# Designing a minibinder for UPF0291 protein TherJR_2372

The target is UPF0291 protein TherJR_2372, from Bacillota.

Target sequence: MIDRDLIDRINYLAWKKKQEGLTAEEAEEQKKLRDIYLRNIRQQVKASLDALKQAQQGQHKNKEHGHGCNCHHCKN

Starting binder: QNELNISEIIKIIKAFLKKVKEAMKKGGGGAKYFIAALIKLILAPARKSGNSEAAKIAEELIEHVERIDVYDEEEQEELLDVFEDVLEEQ

Structure prediction before any mutation:
């Protein structure tokens, strides 16, 4: 989950970098904050795509009931 | 049938991502709008599935991404790399 305070700080540091540059401490903070929010974005995008797959599969699950049957040789 | 299956939806998202990356390479000033649209497209199902925290974060991300195009091209490229990575995992 990405915190709003995190996004606001990232925006501020990005803006400041272009206006006057960052101190070494601010550049380290920017890097850390970007890493955190990129990981959260990755998780959220993946979760959204997984939700799309589940919603679509759930609607067609009865038609494609044989998905488990298709893998019968592997497990059943 | 009037419904797209999940495979077709993912193809549409991937095709849109390619267009965004091409627009950024050409130096078009509209890259942030494509990124925002991409985030909306990806996050819409989570928003409708009742995941209100993800929806709130998505709105904040869209707002942030619209500002990134003005300030930091490196951040825009990193965001696109994340999207490409996740879409390729699908």
């Amino acid at each position: 989950m990405i915190d709003r305070d995190l996004i606001d700080r990232i925006n501020y540091l990005a803006w400041k970098k272009k206006q006057e540059g960052l101190t070494a401490e601010e550049a380290e903070e920017q890097k850390k904050l970007r890493d955190i929010y990129l990981r959260n974005i990755r998780q959220q995008v993946k979760a959204s795509l997984d939700a799309l797959k589940q919603a679509q599969q759930g609607q067609h699950k009865n038609k494609e009931h044989g998905h488990g049957c298709n893998c019968h040789h592997c497990k059943n | 049938q009037n419904e797209l299956n999940i495979s077709e939806i993912i193809k549409i998202i991937k095709a849109f991502l390619k267009k965004v990356k091409e627009a950024m390479k050409k130096g078009g000033g509209g890259a942030k709008y494509f990124i925002a649209a991409l985030i909306k497209l990806i996050l819409a199902p989570a928003r409708k599935s009742g995941n209100s925290e993800a929806a709130k974060i998505a709105e904040e991300l869209i707002e942030h991404v619209e500002r990134i195009d003005v300030y930091d091209e490196e951040e825009q490229e990193e965001l696109l790399d994340v999207f490409e990575d996740v879409l390729e995992e699908q």

All structures here are computed, and every effect on binding is a prediction rather than a measurement.

## The patch around target Y37 and L38

Round 1 makes E75L in helix 4 of the binder, and the design ranks far higher than the start. The starting binder cannot be placed on the target with confidence, whereas L75 now rests against target R34, Y37 and L38. Leucine probably suits a surface formed by an aromatic ring, another leucine and the hydrocarbon stem of an arginine, where burying a carboxylate would be costly. This design becomes the incumbent.

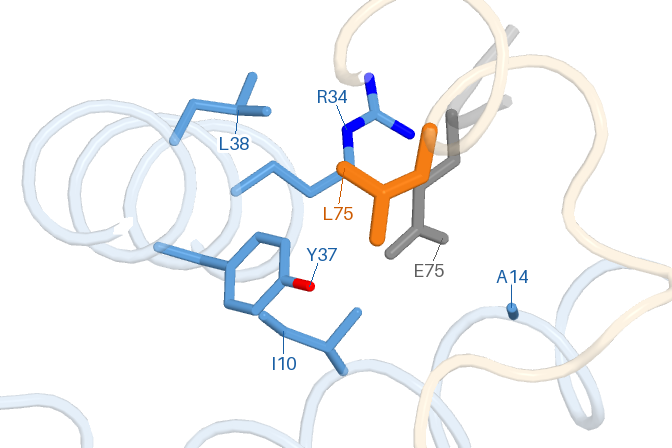
E75L with target I10, A14, R34, Y37 and L38, showing the old side chain in gray, the new one in orange and target residues in blue. Only one of the repeated predictions is pictured each time, with dashes for its possible hydrogen bonds; some don't hold up in repeat predictions, and the text doesn't count them.

## The periphery and target L52

Round 2 combines N2H in the binder's N-terminal loop with E84D in helix 4, and the ranking hardly moves. Neither position holds a steady contact with the target before or after, which may explain the tolerance. Binder L87 loses touch with target L49 at no evident cost. The incumbent stays.

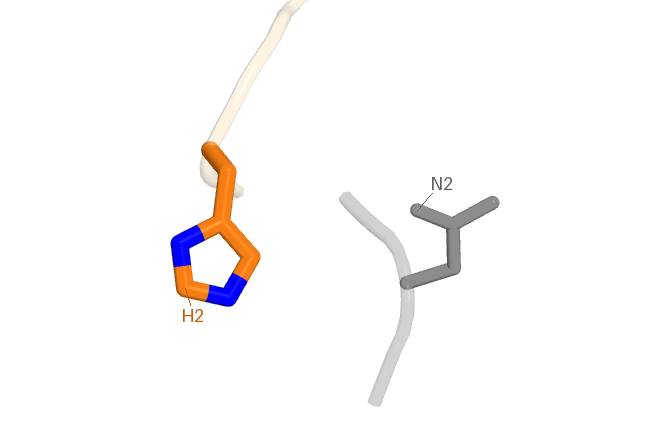
N2H, with the old binder laid onto the new pose and no target residue near enough to draw.

In round 3, A46L in helix 2 is predicted to be harmless but no help. The alanine only grazes target L52, and the longer leucine packs against it. A salt bridge also appears between binder D72 and target R34. These additions are not enough to change the rank, and the mutation is set aside.

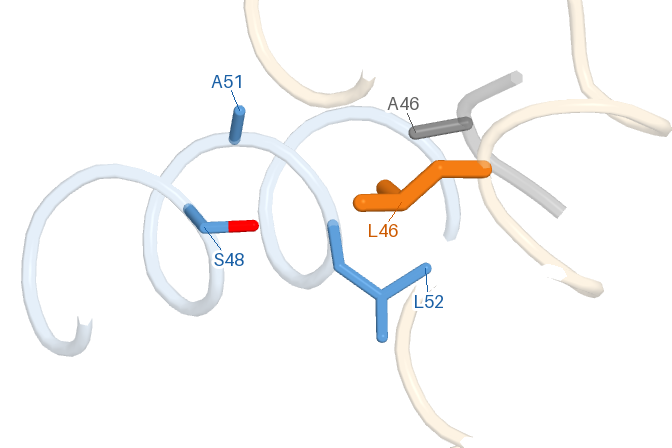
A46L beside target S48, A51 and L52.

## Binder helix 3 and the loop that follows

Round 4 tries R67Y in helix 3 with F83Y in helix 4, a pair disfavored by the calculation. Although R67 sits near the like charge of target R4, it packs against target R4 and I7, forms a salt bridge with D8 and has a backbone hydrogen bond with N11. Y67 keeps none of this. Y83 retains the phenylalanine's contact with target V45 and adds I41, but brings a hydroxyl toward a nonpolar surface. The pose shifts: binder I57 moves from target A47 to A51 and L52, and binder L61 leaves target I41. Either tyrosine could be responsible, and neither is kept.

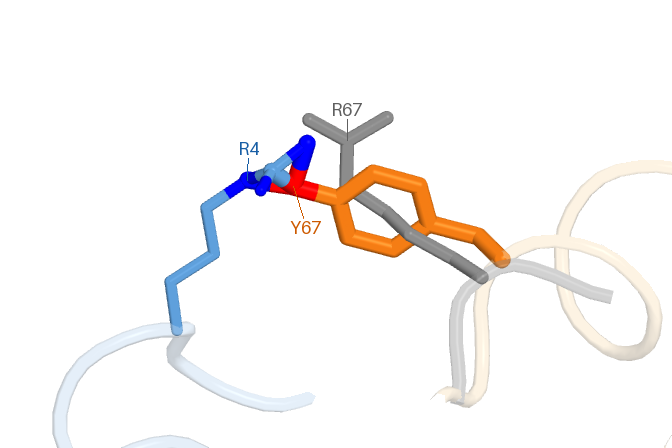
R67Y near target R4, with the old binder superimposed on the new pose.

Round 5, with E63P in helix 3 and Y71E in the following loop, ranks level with the incumbent. Proline removes a salt bridge to target R4, while position 71 keeps its backbone hydrogen bond to target K18. Farther away, binder A46 and N51 engage target L52 and A51 respectively, as binder A54 and L87 lose contacts. The gains and losses may offset one another, and the incumbent remains.

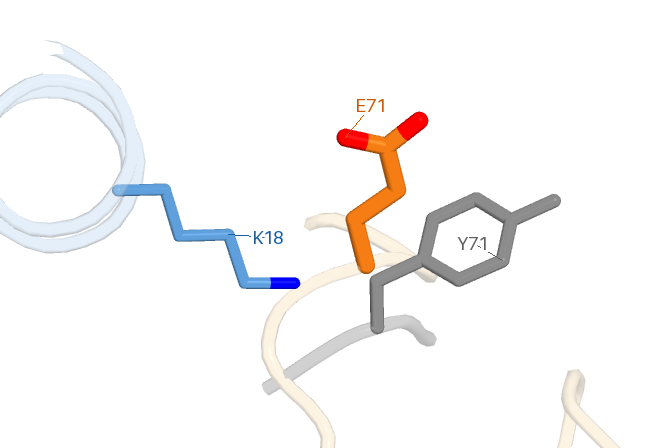
Y71E shown with target K18.

The calculation is indifferent to round 6, the charge reversal E60K in helix 3. Glutamate and lysine both merely brush target Q44, so charge seems to matter little at this position. E60 stays.

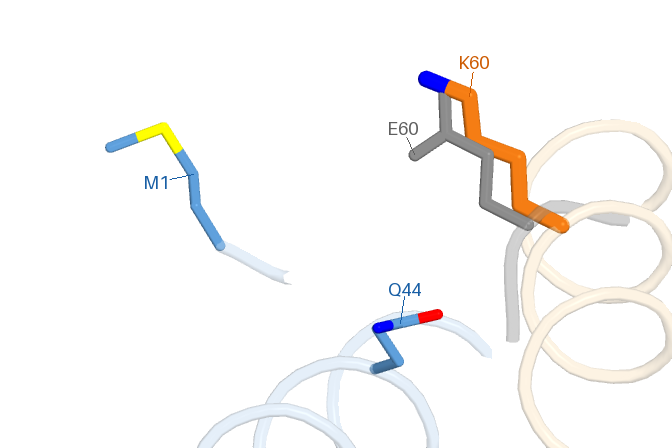
E60K with target M1 and Q44.

## The target helix from R42 to L52

Round 7 pairs P45A with A46L in helix 2 and is predicted to be helpful. P45 has no stable target contact, but A45 packs against target L52. Position 46 goes from skimming L52 to covering both target A51 and L52. The salt bridge from binder D72 to target R34 appears again, and binder A54 eases away from target A51.

Because A46L alone makes no difference in round 3, the gain depends on P45A, either by itself or together with the leucine. Proline lacks the amide hydrogen that a regular helix uses, so replacing it may let helix 2 sit more closely against the target. Both mutations enter the incumbent.

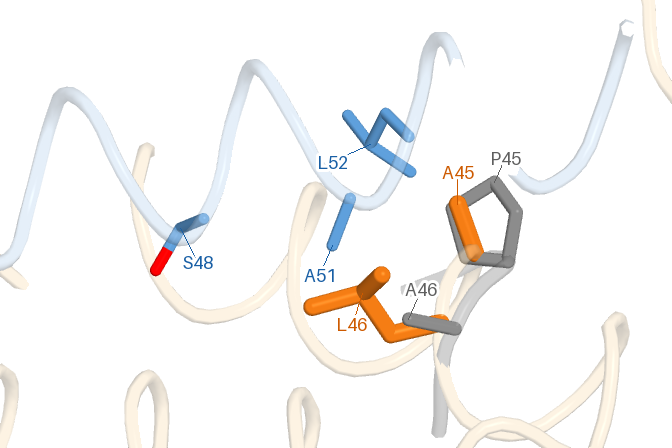
P45A and A46L with target S48, A51 and L52.

Round 8 puts the aromatics V86W and L87Y into helix 4, with no real change in rank. V86 lies against target R42, V45 and K46, whereas tryptophan reaches target L49 and hydrogen bonds to D50. Y87 gives up the leucine's contact with L49, and binder L79 and V82 come off target L38. The larger residues seem to redistribute the packing without improving it, and they are not carried forward.

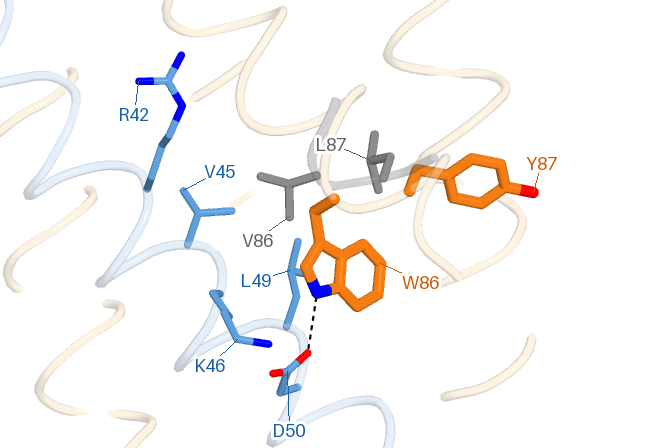
V86W and L87Y with target R42, V45, K46, L49 and D50.

## Along binder helix 3 and into helix 4

Tested alone in round 9, Y71E is predicted to be harmless. The backbone hydrogen bond to target K18 survives, as it does in round 5, which fits an interaction that does not need the tyrosine ring. With nothing gained, the incumbent keeps Y71.

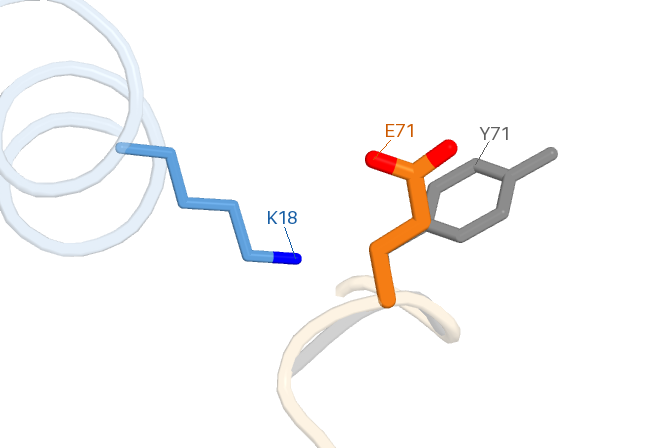
Y71E next to target K18.

Round 10 trims a helix 3 side chain with R67A and ranks about the same. Alanine still touches target I7 and keeps the backbone hydrogen bond to N11. It loses the salt bridge to target D8 and the packing on R4, but also removes a positive charge from beside R4, so the effects may cancel. This suggests that losing the arginine does not by itself explain round 4. The mutation is not adopted.

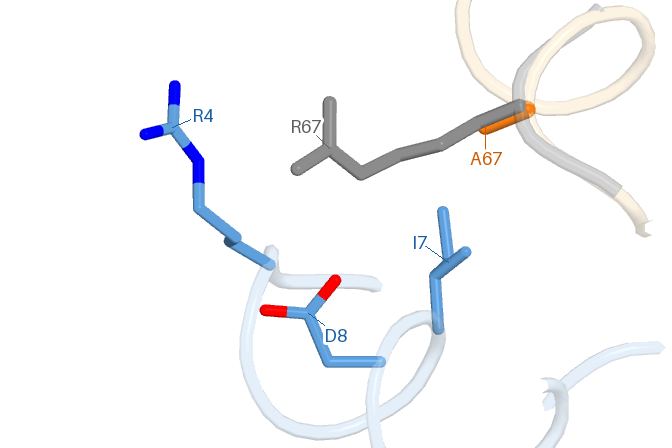
R67A with target R4, I7 and D8.

A54M in helix 3 and D85G in helix 4 make up round 11, which the calculation neither favors nor disfavors. Alanine scarcely reaches target A51, while methionine spreads across target A47, S48 and A51. Glycine forfeits the salt bridge to target R42 and is generally a poor helix former. One change may pay for the other, or both may be minor. Neither is retained.

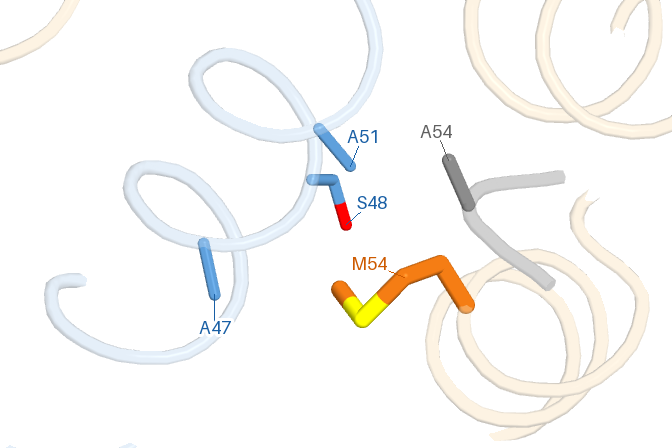
A54M alongside target A47, S48 and A51.

In round 12, E63L in helix 3 leaves the rank essentially unchanged. The salt bridge to target R4 disappears, and leucine finds no lasting contact in its place. Together with round 5, this suggests that the bridge contributes little, as is common for ion pairs exposed to water. The incumbent stands.

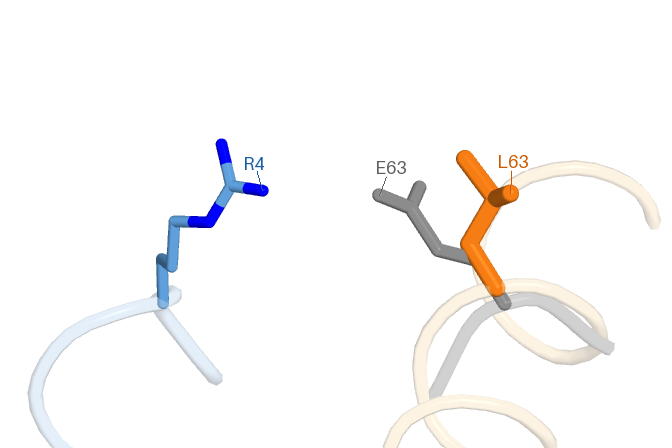
E63L shown with target R4.

Round 13 combines Y71F in the loop with L75S in helix 4 and ranks far lower. F71 packs against target Y37 instead of making the backbone hydrogen bond to K18. S75 touches and hydrogen bonds to target R34 but no longer covers Y37 and L38. Binder H64 also loses its backbone hydrogen bond with target Y37, and binder D72 leaves target A14.

Given round 1, the likeliest cause is the exchange of leucine for a small polar residue on this hydrophobic patch. Y71F is not tested alone, however, and may share in the loss. Both are dropped.

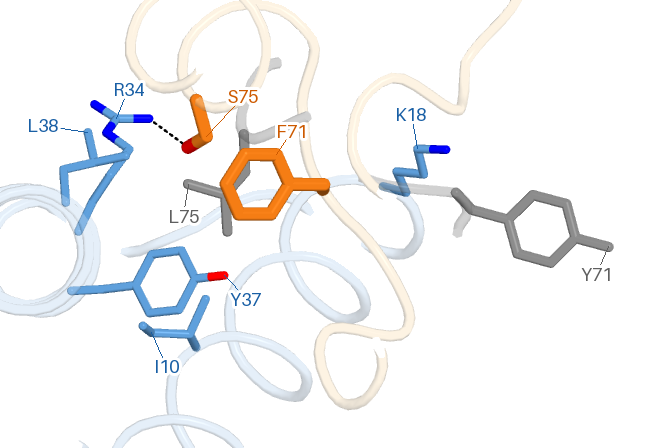
Y71F and L75S with target I10, K18, R34, Y37 and L38.

## The target surface from Y37 to Q56

Round 14 swaps isomers in helix 1 with I6L and is predicted to be neutral. Isoleucine contacts target L52 and Q56, and leucine contacts L52 and K53. Each supplies a similar nonpolar surface to L52, which may be why the choice matters little. I6 remains in the incumbent.

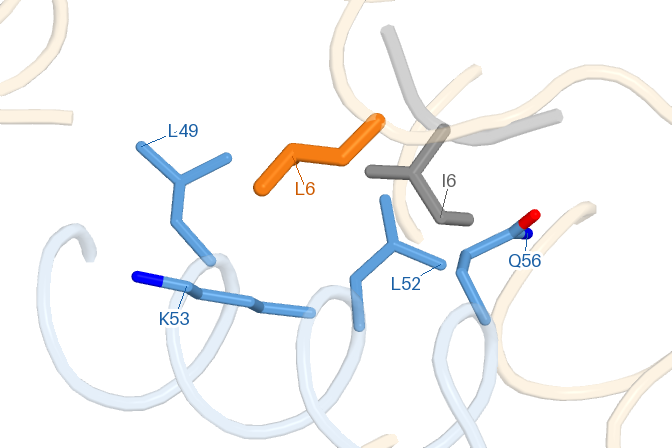
I6L with target L49, L52, K53 and Q56.

V86A in helix 4 ranks alongside the incumbent in round 15. Valine touches target R42, V45 and K46, while alanine reaches only V45. Binder D85 loses its salt bridge to target R42, and binder Q90 gains hydrogen bonds with target D50 and K53. As in round 8, position 86 appears tolerant of a change in size. The valine stays.

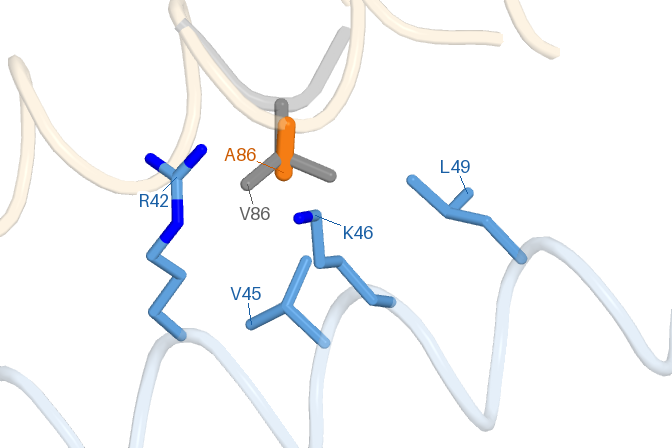
V86A with target R42, V45, K46 and L49.

Round 16 makes L4Q in the N-terminal loop, a mutation predicted to be harmless. Leucine has only a glancing contact with target A55 and Q56, and glutamine has none that persists. There is probably little packing here to lose, and the incumbent is unchanged.

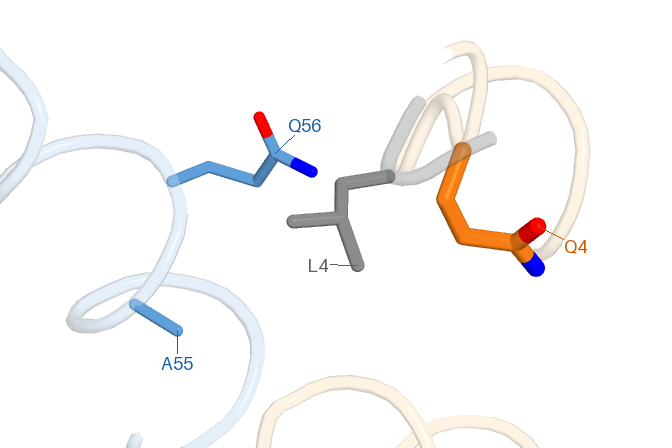
L4Q near target A55 and Q56.

Round 17 brings together I68T in the loop after helix 3 with V82D and D85W in helix 4, and the set is strongly disfavored. Position 68 moves from target Y37 to I7. V82 packs against target L38 and R42, whereas D82 stays with R42, forms a salt bridge to it and abandons L38. W85 loses the aspartate's bridge to R42 and finds no steady partner. Binder I57, L61 and H64 lose packing on target Q44, I41 and I7 respectively, although binder I39 and V70 gain contacts.

A plausible reading is that polar residues at 68 and 82 serve the hydrophobic patch poorly. Losing the D85 bridge is tolerated in rounds 11 and 15, but the tryptophan's own effect is unknown, so no single mutation can be blamed. All three are discarded.

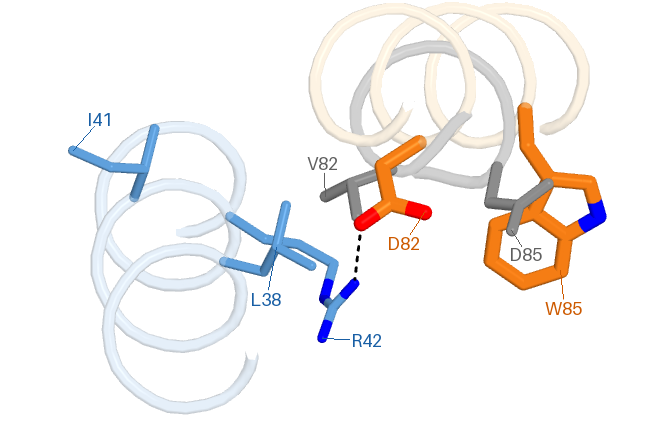
V82D and D85W with target L38, I41 and R42.

Round 18 makes I6F in helix 1, A36I in helix 2 and L79I in helix 4, and the calculation favors the result. F6 keeps the isoleucine's contacts with target L52 and Q56 and extends to K53. Position 36 has no steady target contact in either form, so any effect is presumably within the binder. I79 touches only target Y37, where leucine also reaches L38 and I41, and binder R67 loses its salt bridge to target D8.

The broader ring at position 6 may help, but the contacts do not clearly explain the gain, and none of these mutations is tested separately. All three are carried forward.

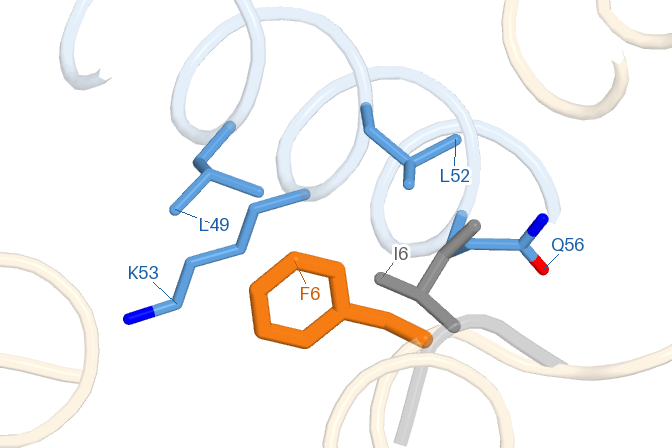
I6F with target L49, L52, K53 and Q56.

## The interface as a whole

The best design comes from round 18. It carries I6F, A36I, P45A, A46L, E75L and L79I, ranks far higher than the start, and has a confidently predicted interface.

Final binder: QNELNFSEIIKIIKAFLKKVKEAMKKGGGGAKYFIIALIKLILAALRKSGNSEAAKIAEELIEHVERIDVYDEELQEEILDVFEDVLEEQ

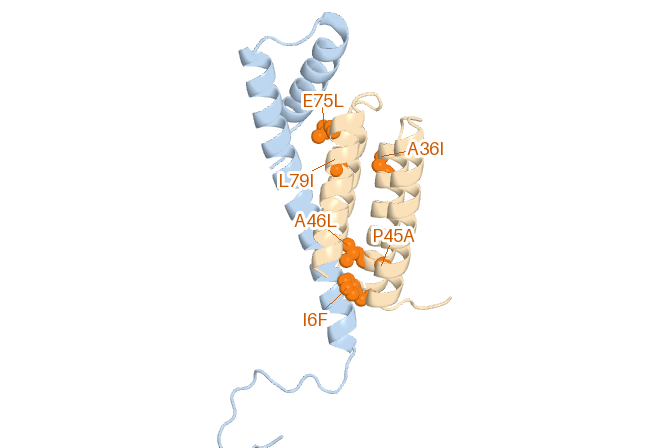
The final complex, with the target in pale blue, the binder in pale orange and side chains that differ from the start as orange spheres.

Above all, the predictions favor nonpolar cover for target Y37 and L38. Leucine at binder position 75 has the clearest support, and I68, I79 and V82 share that patch in the model. Acidic binder residues line its edge: D72 and E78 pair with target R34, and E74 with target K17. Binder I57, L61, H64 and F83 extend the interface over target I41, Q44, V45 and A47, though their individual importance is untested.

The other favored region surrounds target L52. Here the calculation prefers alanine to proline at binder position 45 when leucine occupies 46. Position 6 accepts sizeable hydrophobic residues, with phenylalanine in the best combination.

The calculation is largely indifferent to the charge at binder position 60, the salt bridges from 63, 67 and 85, and the size of residue 86. It disfavors the designs with polar or charged residues at 75, with polar residues at 68 and 82 plus tryptophan at 85, or with tyrosines at both 67 and 83. In these predictions, a new hydrogen bond or salt bridge does not rescue a design that trades away nonpolar side chains on target Y37 and L38.